The target is a DUF4440 domain-containing protein: MVKNQLPDAPTEAVEQIEALFEEIYAAWADNDADAFVASYRDDATVVMPGVYHRNKEEIRASMAAGFRGPLKGSRAVDEPMGIRVLGNGTAIVASKAGILMAGESELPAGREVIATWVLVREDGNWFVASYANAPAH

The starting binder was a nanobody: EVQLVESGGGLVQPGGSLTLSCAASGSTSRLLMIAWYRQAPGKKRELVAGILWNWLKLYMDSVKGRFTISRDNAKNSVYLQMNSLRAEDTAVYYCAAEDINSDDDMYWGQGTLVTVSS

The two are predicted to dock like this:
Amino acid sequence: MVKNQLPDAPTEAVEQIEALFEEIYAAWADNDADAFVASYRDDATVVMPGVYHRNKEEIRASMAAGFRGPLKGSRAVDEPMGIRVLGNGTAIVASKAGILMAGESELPAGREVIATWVLVREDGNWFVASYANAPAH
Amino acid sequence: EVQLVESGGGLVQPGGSLTLSCAASGSTSRLLMIAWYRQAPGKKRELVAGILWNWLKLYMDSVKGRFTISRDNAKNSVYLQMNSLRAEDTAVYYCAAEDINSDDDMYWGQGTLVTVSS
Repeated sequence: MVKNQLPDAPTEAVEQIEALFEEIYAAWADNDADAFVASYRDDATVVMPGVYHRNKEEIRASMAAGFRGPLKGSRAVDEPMGIRVLGNGTAIVASKAGILMAGESELPAGREVIATWVLVREDGNWFVASYANAPAH
Repeated sequence: EVQLVESGGGLVQPGGSLTLSCAASGSTSRLLMIAWYRQAPGKKRELVAGILWNWLKLYMDSVKGRFTISRDNAKNSVYLQMNSLRAEDTAVYYCAAEDINSDDDMYWGQGTLVTVSS
């Protein structure tokens, strides 16, 4: 029997989404803001306490500012708590995440965030449509 | 265009405290990052403490536990509380910022001198 090659199958979509996260966080570890947003929609949004970025360029500018200053040499750790594939080309990921600054080997207490990612599938590829986080505590 | 004005520098004895202030003004709409840098004579300018996204705080290792950065969003101001000052903290301290419209450039203040000496 020929395996179904349509990307709507939940297992295949989860693997694609996990690969997308690997790309995003590899770009973070390289401190490369352009690569970080490469899989974001042009109209993607980010919401954090006191922060609202309205599009991909604002998100890129924010990450670039971080990599020139407080995020220089940092990497992120992200542990998905759940990936929901909705069957209409939308997925929602809940994750617990944190930033390891240059020289840190473990995440300091009180720096964890909890996040929601909204992903959409376009032309066989997954893109970030929205991201939001808040302090985990 | 954003203008940054530092204040609070001065002469202090080892073990003393100072509070630096940085006020941002001008035609900025949103700040992405605001930070304190310092430059001692003959040394490179180095990041001391910064705030990204109004909440992510970073400190260089040598000031952790002694310095505290804070932000007053209503005043577009950032403060650096410096406690337990040491001779090695002697430097010109600069406020720097980027906003969403700065196109990867930083705005810099003129600097404020902190001297830690007996």

Numbering is sequential along each chain, with no antibody scheme applied. All structures and outcomes here were computed, not measured.

The site combined a hydrophobic patch (target Met48, Met63, Pro70, Leu71, Ile99 and Met101) with a helical face running from Glu58 to Arg68. The nanobody's CDR2 covered the patch with Leu52, Trp53, Trp55, Leu56 and Leu58, while CDR1 and CDR3 met the helix. Each step edited the parent, the best design so far.

## Step 1: positions 32 and 53

For the p.Leu32Phe/p.Trp53Tyr variant, predicted binding strength shrank sharply. Binder Leu32 had rested on the helix, while Trp53 lay against target Met48, Met63, Leu71 and Ile99 and hydrogen-bonded to Ser62. Tyrosine may not span that surface, but no reliable pose emerged to check this.

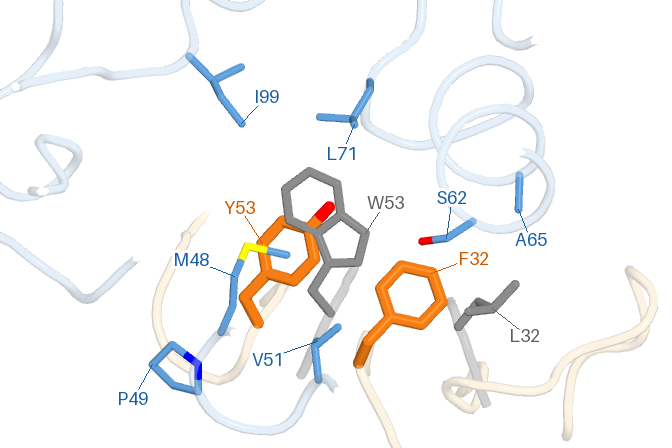
Edits p.Leu32Phe/p.Trp53Tyr near target Met48 and Ser62, with old side chains gray, new ones orange and target residues blue. In every panel, a dashed line is a polar contact in that particular model; only those that persist from model to model count as bonds in the text.

## Step 2: CDR1 and CDR3

Following p.Leu32Ile/p.Met33Tyr/p.Glu98Gln/p.Asp104Pro, the complex showed improved predicted binding, and this design became the parent. Ile32 and Tyr33 still touched target Ser62 and Pro70, respectively. Positions 98 and 104 surrendered their salt bridges to target Arg68, but binder Asp103 reached target Arg60 and Ala61. That rearrangement may have compensated, though no single edit can be credited.

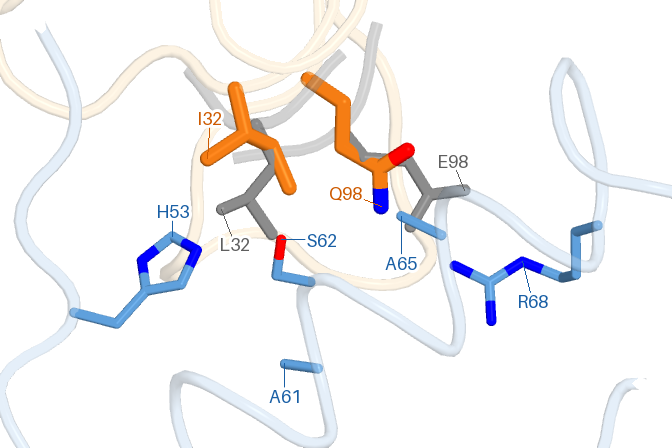
Edits p.Leu32Ile/p.Glu98Gln near target Ser62, Ala65 and Arg68.

## Step 3: positions 33 and 53

The edits p.Tyr33Phe/p.Trp53Arg greatly destabilized the modelled complex. The binder could not be placed reliably. I suspect the cost of putting a charge where the indole had met target Met48, Met63 and Leu71.

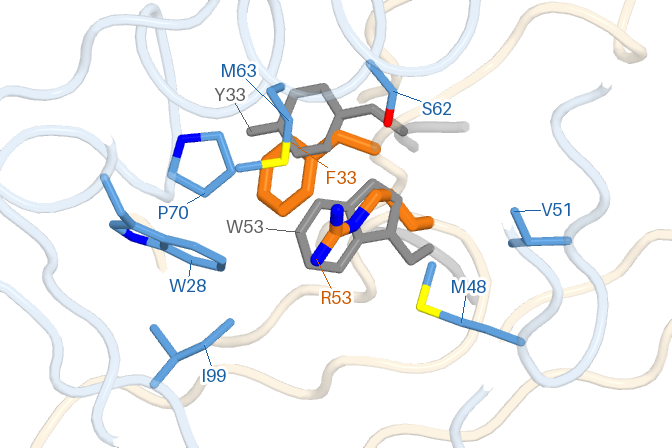
Edits p.Tyr33Phe/p.Trp53Arg near target Met48, Met63 and Pro70.

## Step 4: CDR2 leucines

For p.Leu52Thr/p.Leu58Pro, expected binding strength fell steeply, leaving no dependable pose. Both leucines had touched target Pro70, and Leu52 also Gly66 and Leu71. Threonine offers less hydrophobic surface, and proline could distort the backbone.

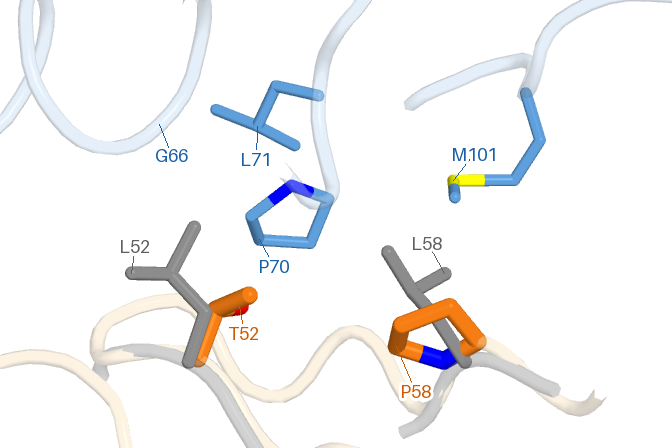
Edits p.Leu52Thr/p.Leu58Pro near target Gly66, Pro70 and Leu71.

## Step 5: across the loops

Following p.Tyr33Trp/p.Trp53Leu/p.Trp55Ile/p.Pro104Gln, predicted binding was severely impaired and the pose uncertain. Binder Trp53 and Trp55 had both covered target Met48. Smaller aliphatic groups may replace those broad rings poorly, although the other edits could share the blame.

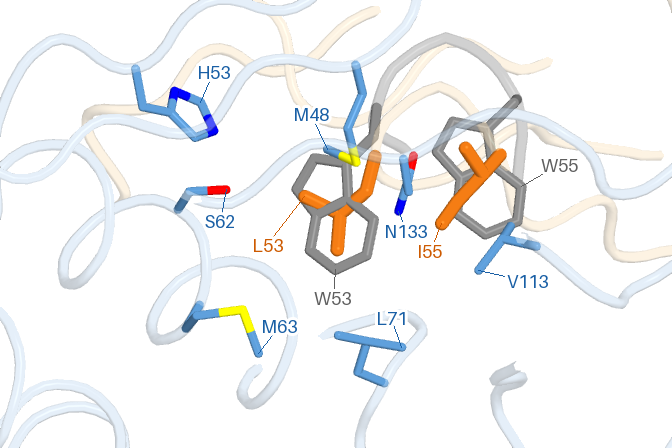
Edits p.Trp53Leu/p.Trp55Ile near target Met48, Met63 and Val113.

## Step 6: tyrosines in CDR3

The pair p.Gln98Tyr/p.Ile100Tyr destabilized the computed complex. Tyr98 settled against target Ala65 and Tyr100 hydrogen-bonded to target His53, but binder Asp103 lost target Arg60 and Ala61. The contacts alone do not explain why this trade was unfavorable.

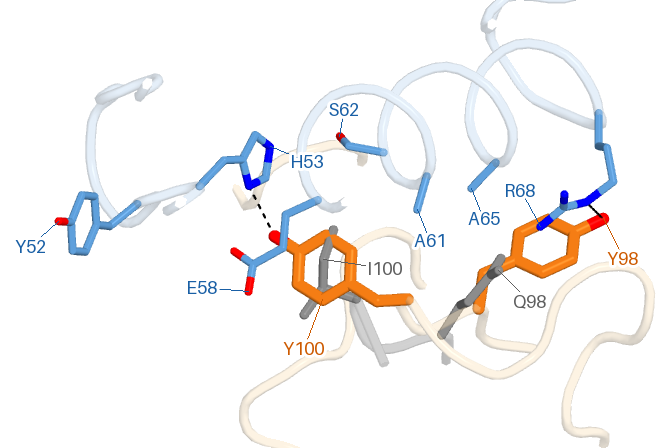
Edits p.Gln98Tyr/p.Ile100Tyr near target His53, Ala61 and Ala65.

## Step 7: position 30 and CDR2

For p.Arg30Lys/p.Leu52Val/p.Trp55Tyr/p.Leu56His, predicted binding strength declined. Lys30 kept the salt bridge to target Glu58 but lost a backbone hydrogen bond. Val52 no longer reached target Gly66, and His56 lost target Leu71 and Met101. Tyr55 left target Met48 and hydrogen-bonded to the Gly110 and Glu112 backbone. The new polar contacts apparently did not repay the losses.

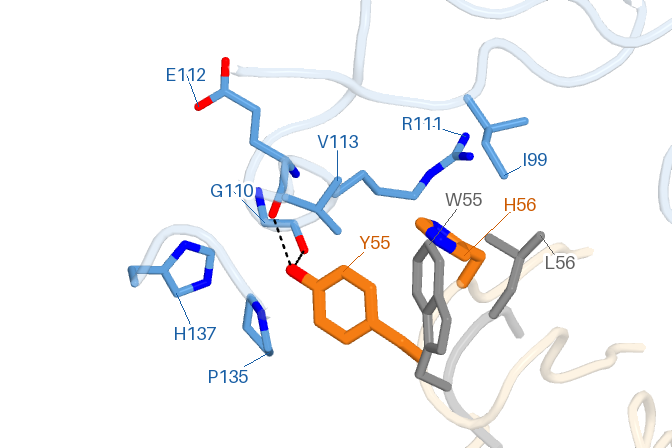
Edits p.Trp55Tyr/p.Leu56His near target Ile99, Gly110 and Glu112.

## Step 8: neighbors in CDR1

Following p.Ile32Lys/p.Tyr33Phe, the complex showed much poorer predicted binding. Phe33 stayed on target Pro70, but Lys32 left target Ser62, the binder shifted, and Arg30 lost its bridge to target Glu58. A long, charged side chain probably fits badly against this helix.

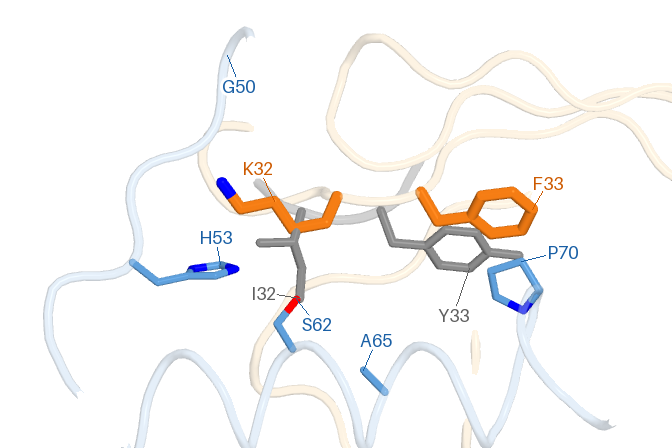
Edits p.Ile32Lys/p.Tyr33Phe near target Gly50, Ser62 and Pro70.

## Step 9: positions 31 and 52

The edits p.Leu31Ile/p.Leu52Phe stabilized the modelled complex and were carried forward. Position 31 made no lasting contact before or after. Phe52 kept leucine's partners, target Gly66, Pro70 and Leu71, while binder Trp53 gained target Trp28. An aromatic face suits glycine and proline surfaces, making Phe52 the likelier contributor, though it was not tested alone.

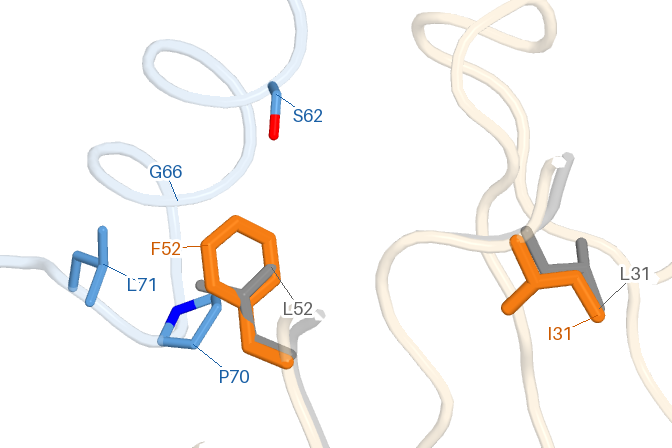
Edits p.Leu31Ile/p.Leu52Phe near target Gly66, Pro70 and Leu71.

## Step 10: positions 54 and 102

For p.Asn54Lys/p.Ser102Gly, predicted binding strength grew, giving a new parent. Lys54 stayed against target Gly50 without asparagine's hydrogen bond to the Pro49 backbone, and binder Trp55 now leaned on that proline. Gly102 only grazed target Arg68. With other polar contacts also lost, the gain has no clear structural explanation.

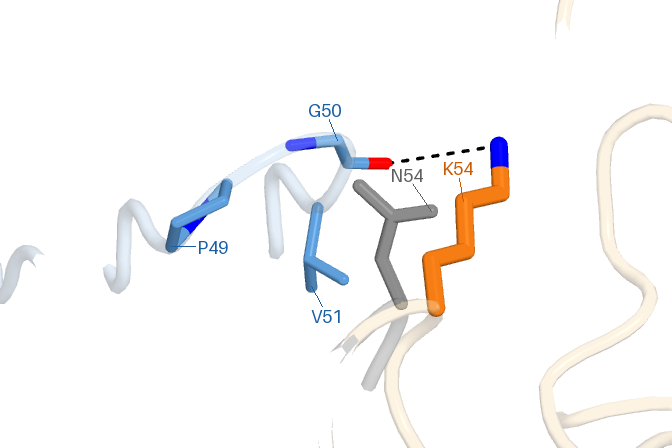
Edit p.Asn54Lys near target Pro49, Gly50 and Val51.

## Step 11: positions 52 and 100

Following p.Phe52Leu/p.Ile100Met, computed binding was impaired. Met100 retained isoleucine's contacts with target Ala61 and Ser62, whereas Leu52 lost target Gly66. This again suggested a preference for the ring, although methionine's flexibility might also have cost something.

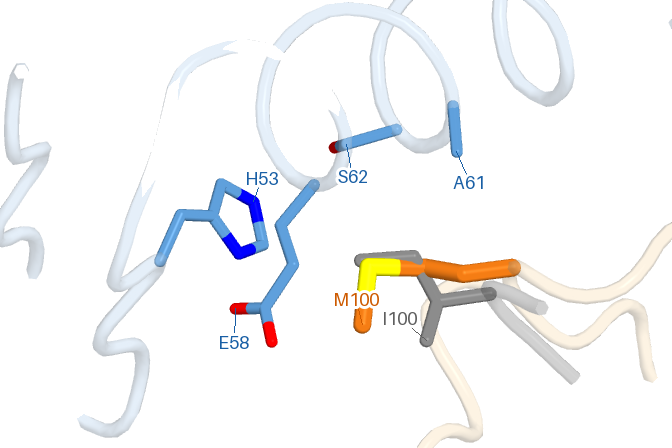
Edit p.Ile100Met near target Ala61 and Ser62.

## Step 12: positions 58 and 100

The pair p.Leu58Gly/p.Ile100Gln strongly destabilized the predicted complex. Glycine gave up leucine's contacts with target Pro70 and Met101, and Gln100 merely brushed target Ala61 and Ser62, where isoleucine had sat. Either loss of nonpolar packing could have mattered.

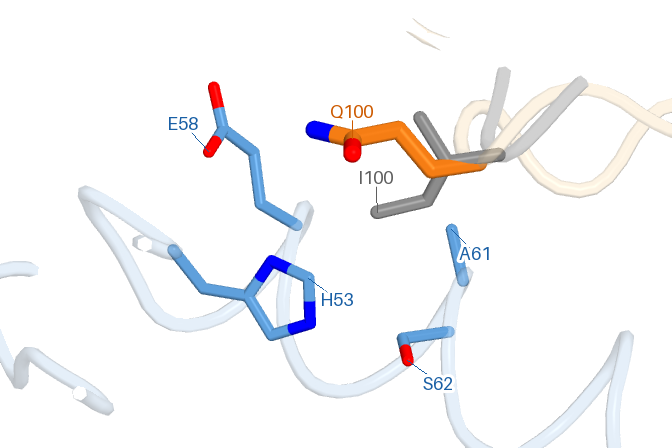
Edit p.Ile100Gln near target His53, Ala61 and Ser62.

## Step 13: positions 52 and 57

For p.Phe52Leu/p.Lys57Asp, expected binding strength dropped sharply. Leu52 again lost target Gly66. The fall exceeded that in step 11, pointing toward Asp57, yet Lys57 had only skimmed target Arg111, so the contacts explain little.

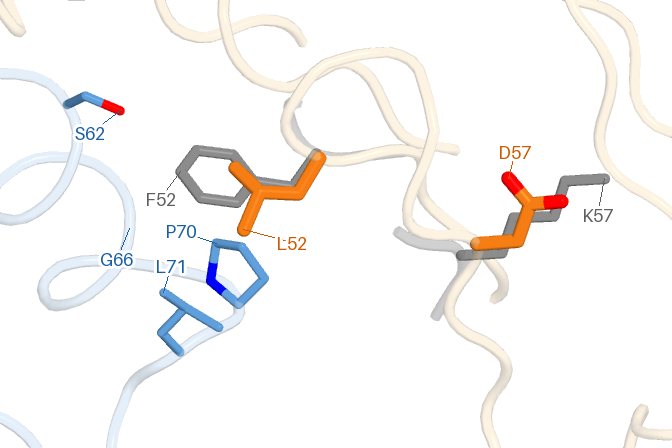
Edits p.Phe52Leu/p.Lys57Asp near target Gly66, Pro70 and Leu71.

## Step 14: positions 30 and 33

Following p.Arg30Met/p.Tyr33Phe, predicted binding was essentially unchanged, and the parent was kept. Phe33 held target Pro70 without the hydroxyl. Met30 lost the bridge to target Glu58 but also removed a positive charge beside target Arg54, and these effects may have cancelled.

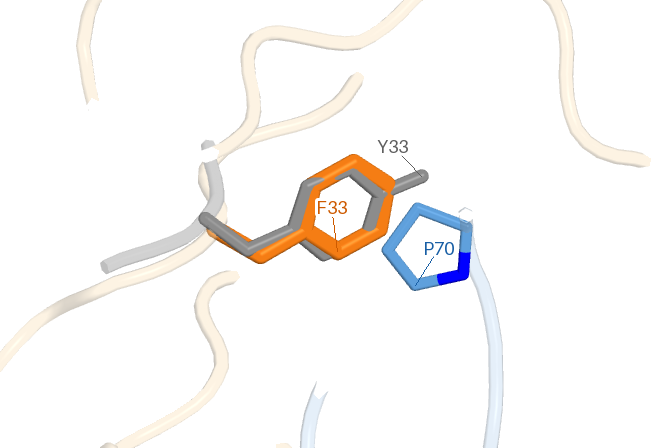
Edit p.Tyr33Phe near target Pro70.

## Step 15: CDR2 tryptophans

The edits p.Trp53Phe/p.Trp55His greatly destabilized the modelled complex, and no trustworthy pose remained. Trp53 had covered target Met48, Met63 and Leu71, and Trp55 target Met48, Pro49 and Val113. Smaller rings probably underfill this surface, and phenylalanine cannot hydrogen-bond to target Ser62.

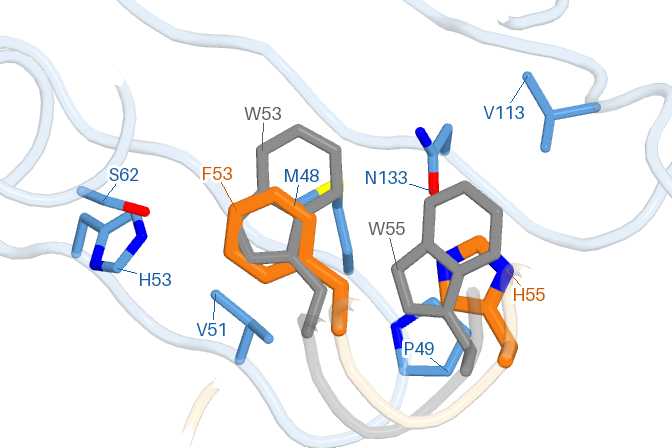
Edits p.Trp53Phe/p.Trp55His near target Met48, Ser62 and Val113.

## What the target wants

The best design came from step 10 and was predicted to bind far better than the start: EVQLVESGGGLVQPGGSLTLSCAASGSTSRIIYIAWYRQAPGKKRELVAGIFWKWLKLYMDSVKGRFTISRDNAKNSVYLQMNSLRAEDTAVYYCAAQDINGDPDMYWGQGTLVTVSS

It carried p.Leu31Ile/p.Leu32Ile/p.Met33Tyr/p.Leu52Phe/p.Asn54Lys/p.Glu98Gln/p.Ser102Gly/p.Asp104Pro.

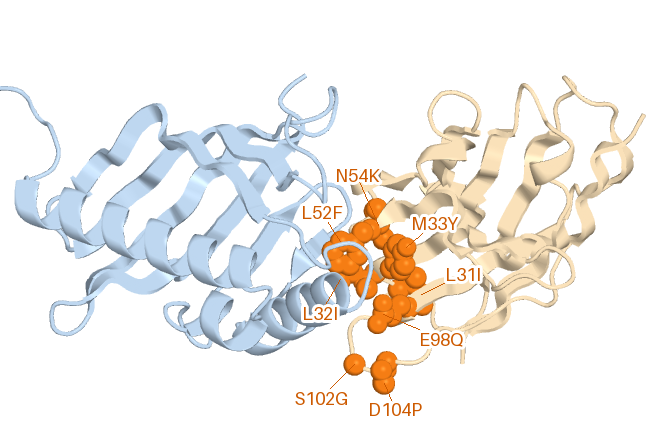
The final complex, with the target pale blue, the binder pale orange and side chains changed from the start as orange spheres.

The predictions favor a large hydrophobic CDR2 face: Trp53 and Trp55 around target Met48, Phe52 over target Gly66, Pro70 and Leu71, and Leu56 and Leu58 toward target Met101. Every variant replacing Trp53 lost its reliable pose, although each carried other edits too.

Along the helix they favor compact nonpolar side chains, binder Ile32 and Ile100. Tyrosine or phenylalanine at binder position 33 suits target Pro70, and the salt bridges to target Glu58 and Arg68 appeared dispensable.

With the caution that edits always came in groups, the predictions argue against positive charge at binder positions 32 and 53, aspartate at 57, and trading hydrophobic packing at 52, 53, 55, 56, 58 or 100 for smaller or more polar side chains.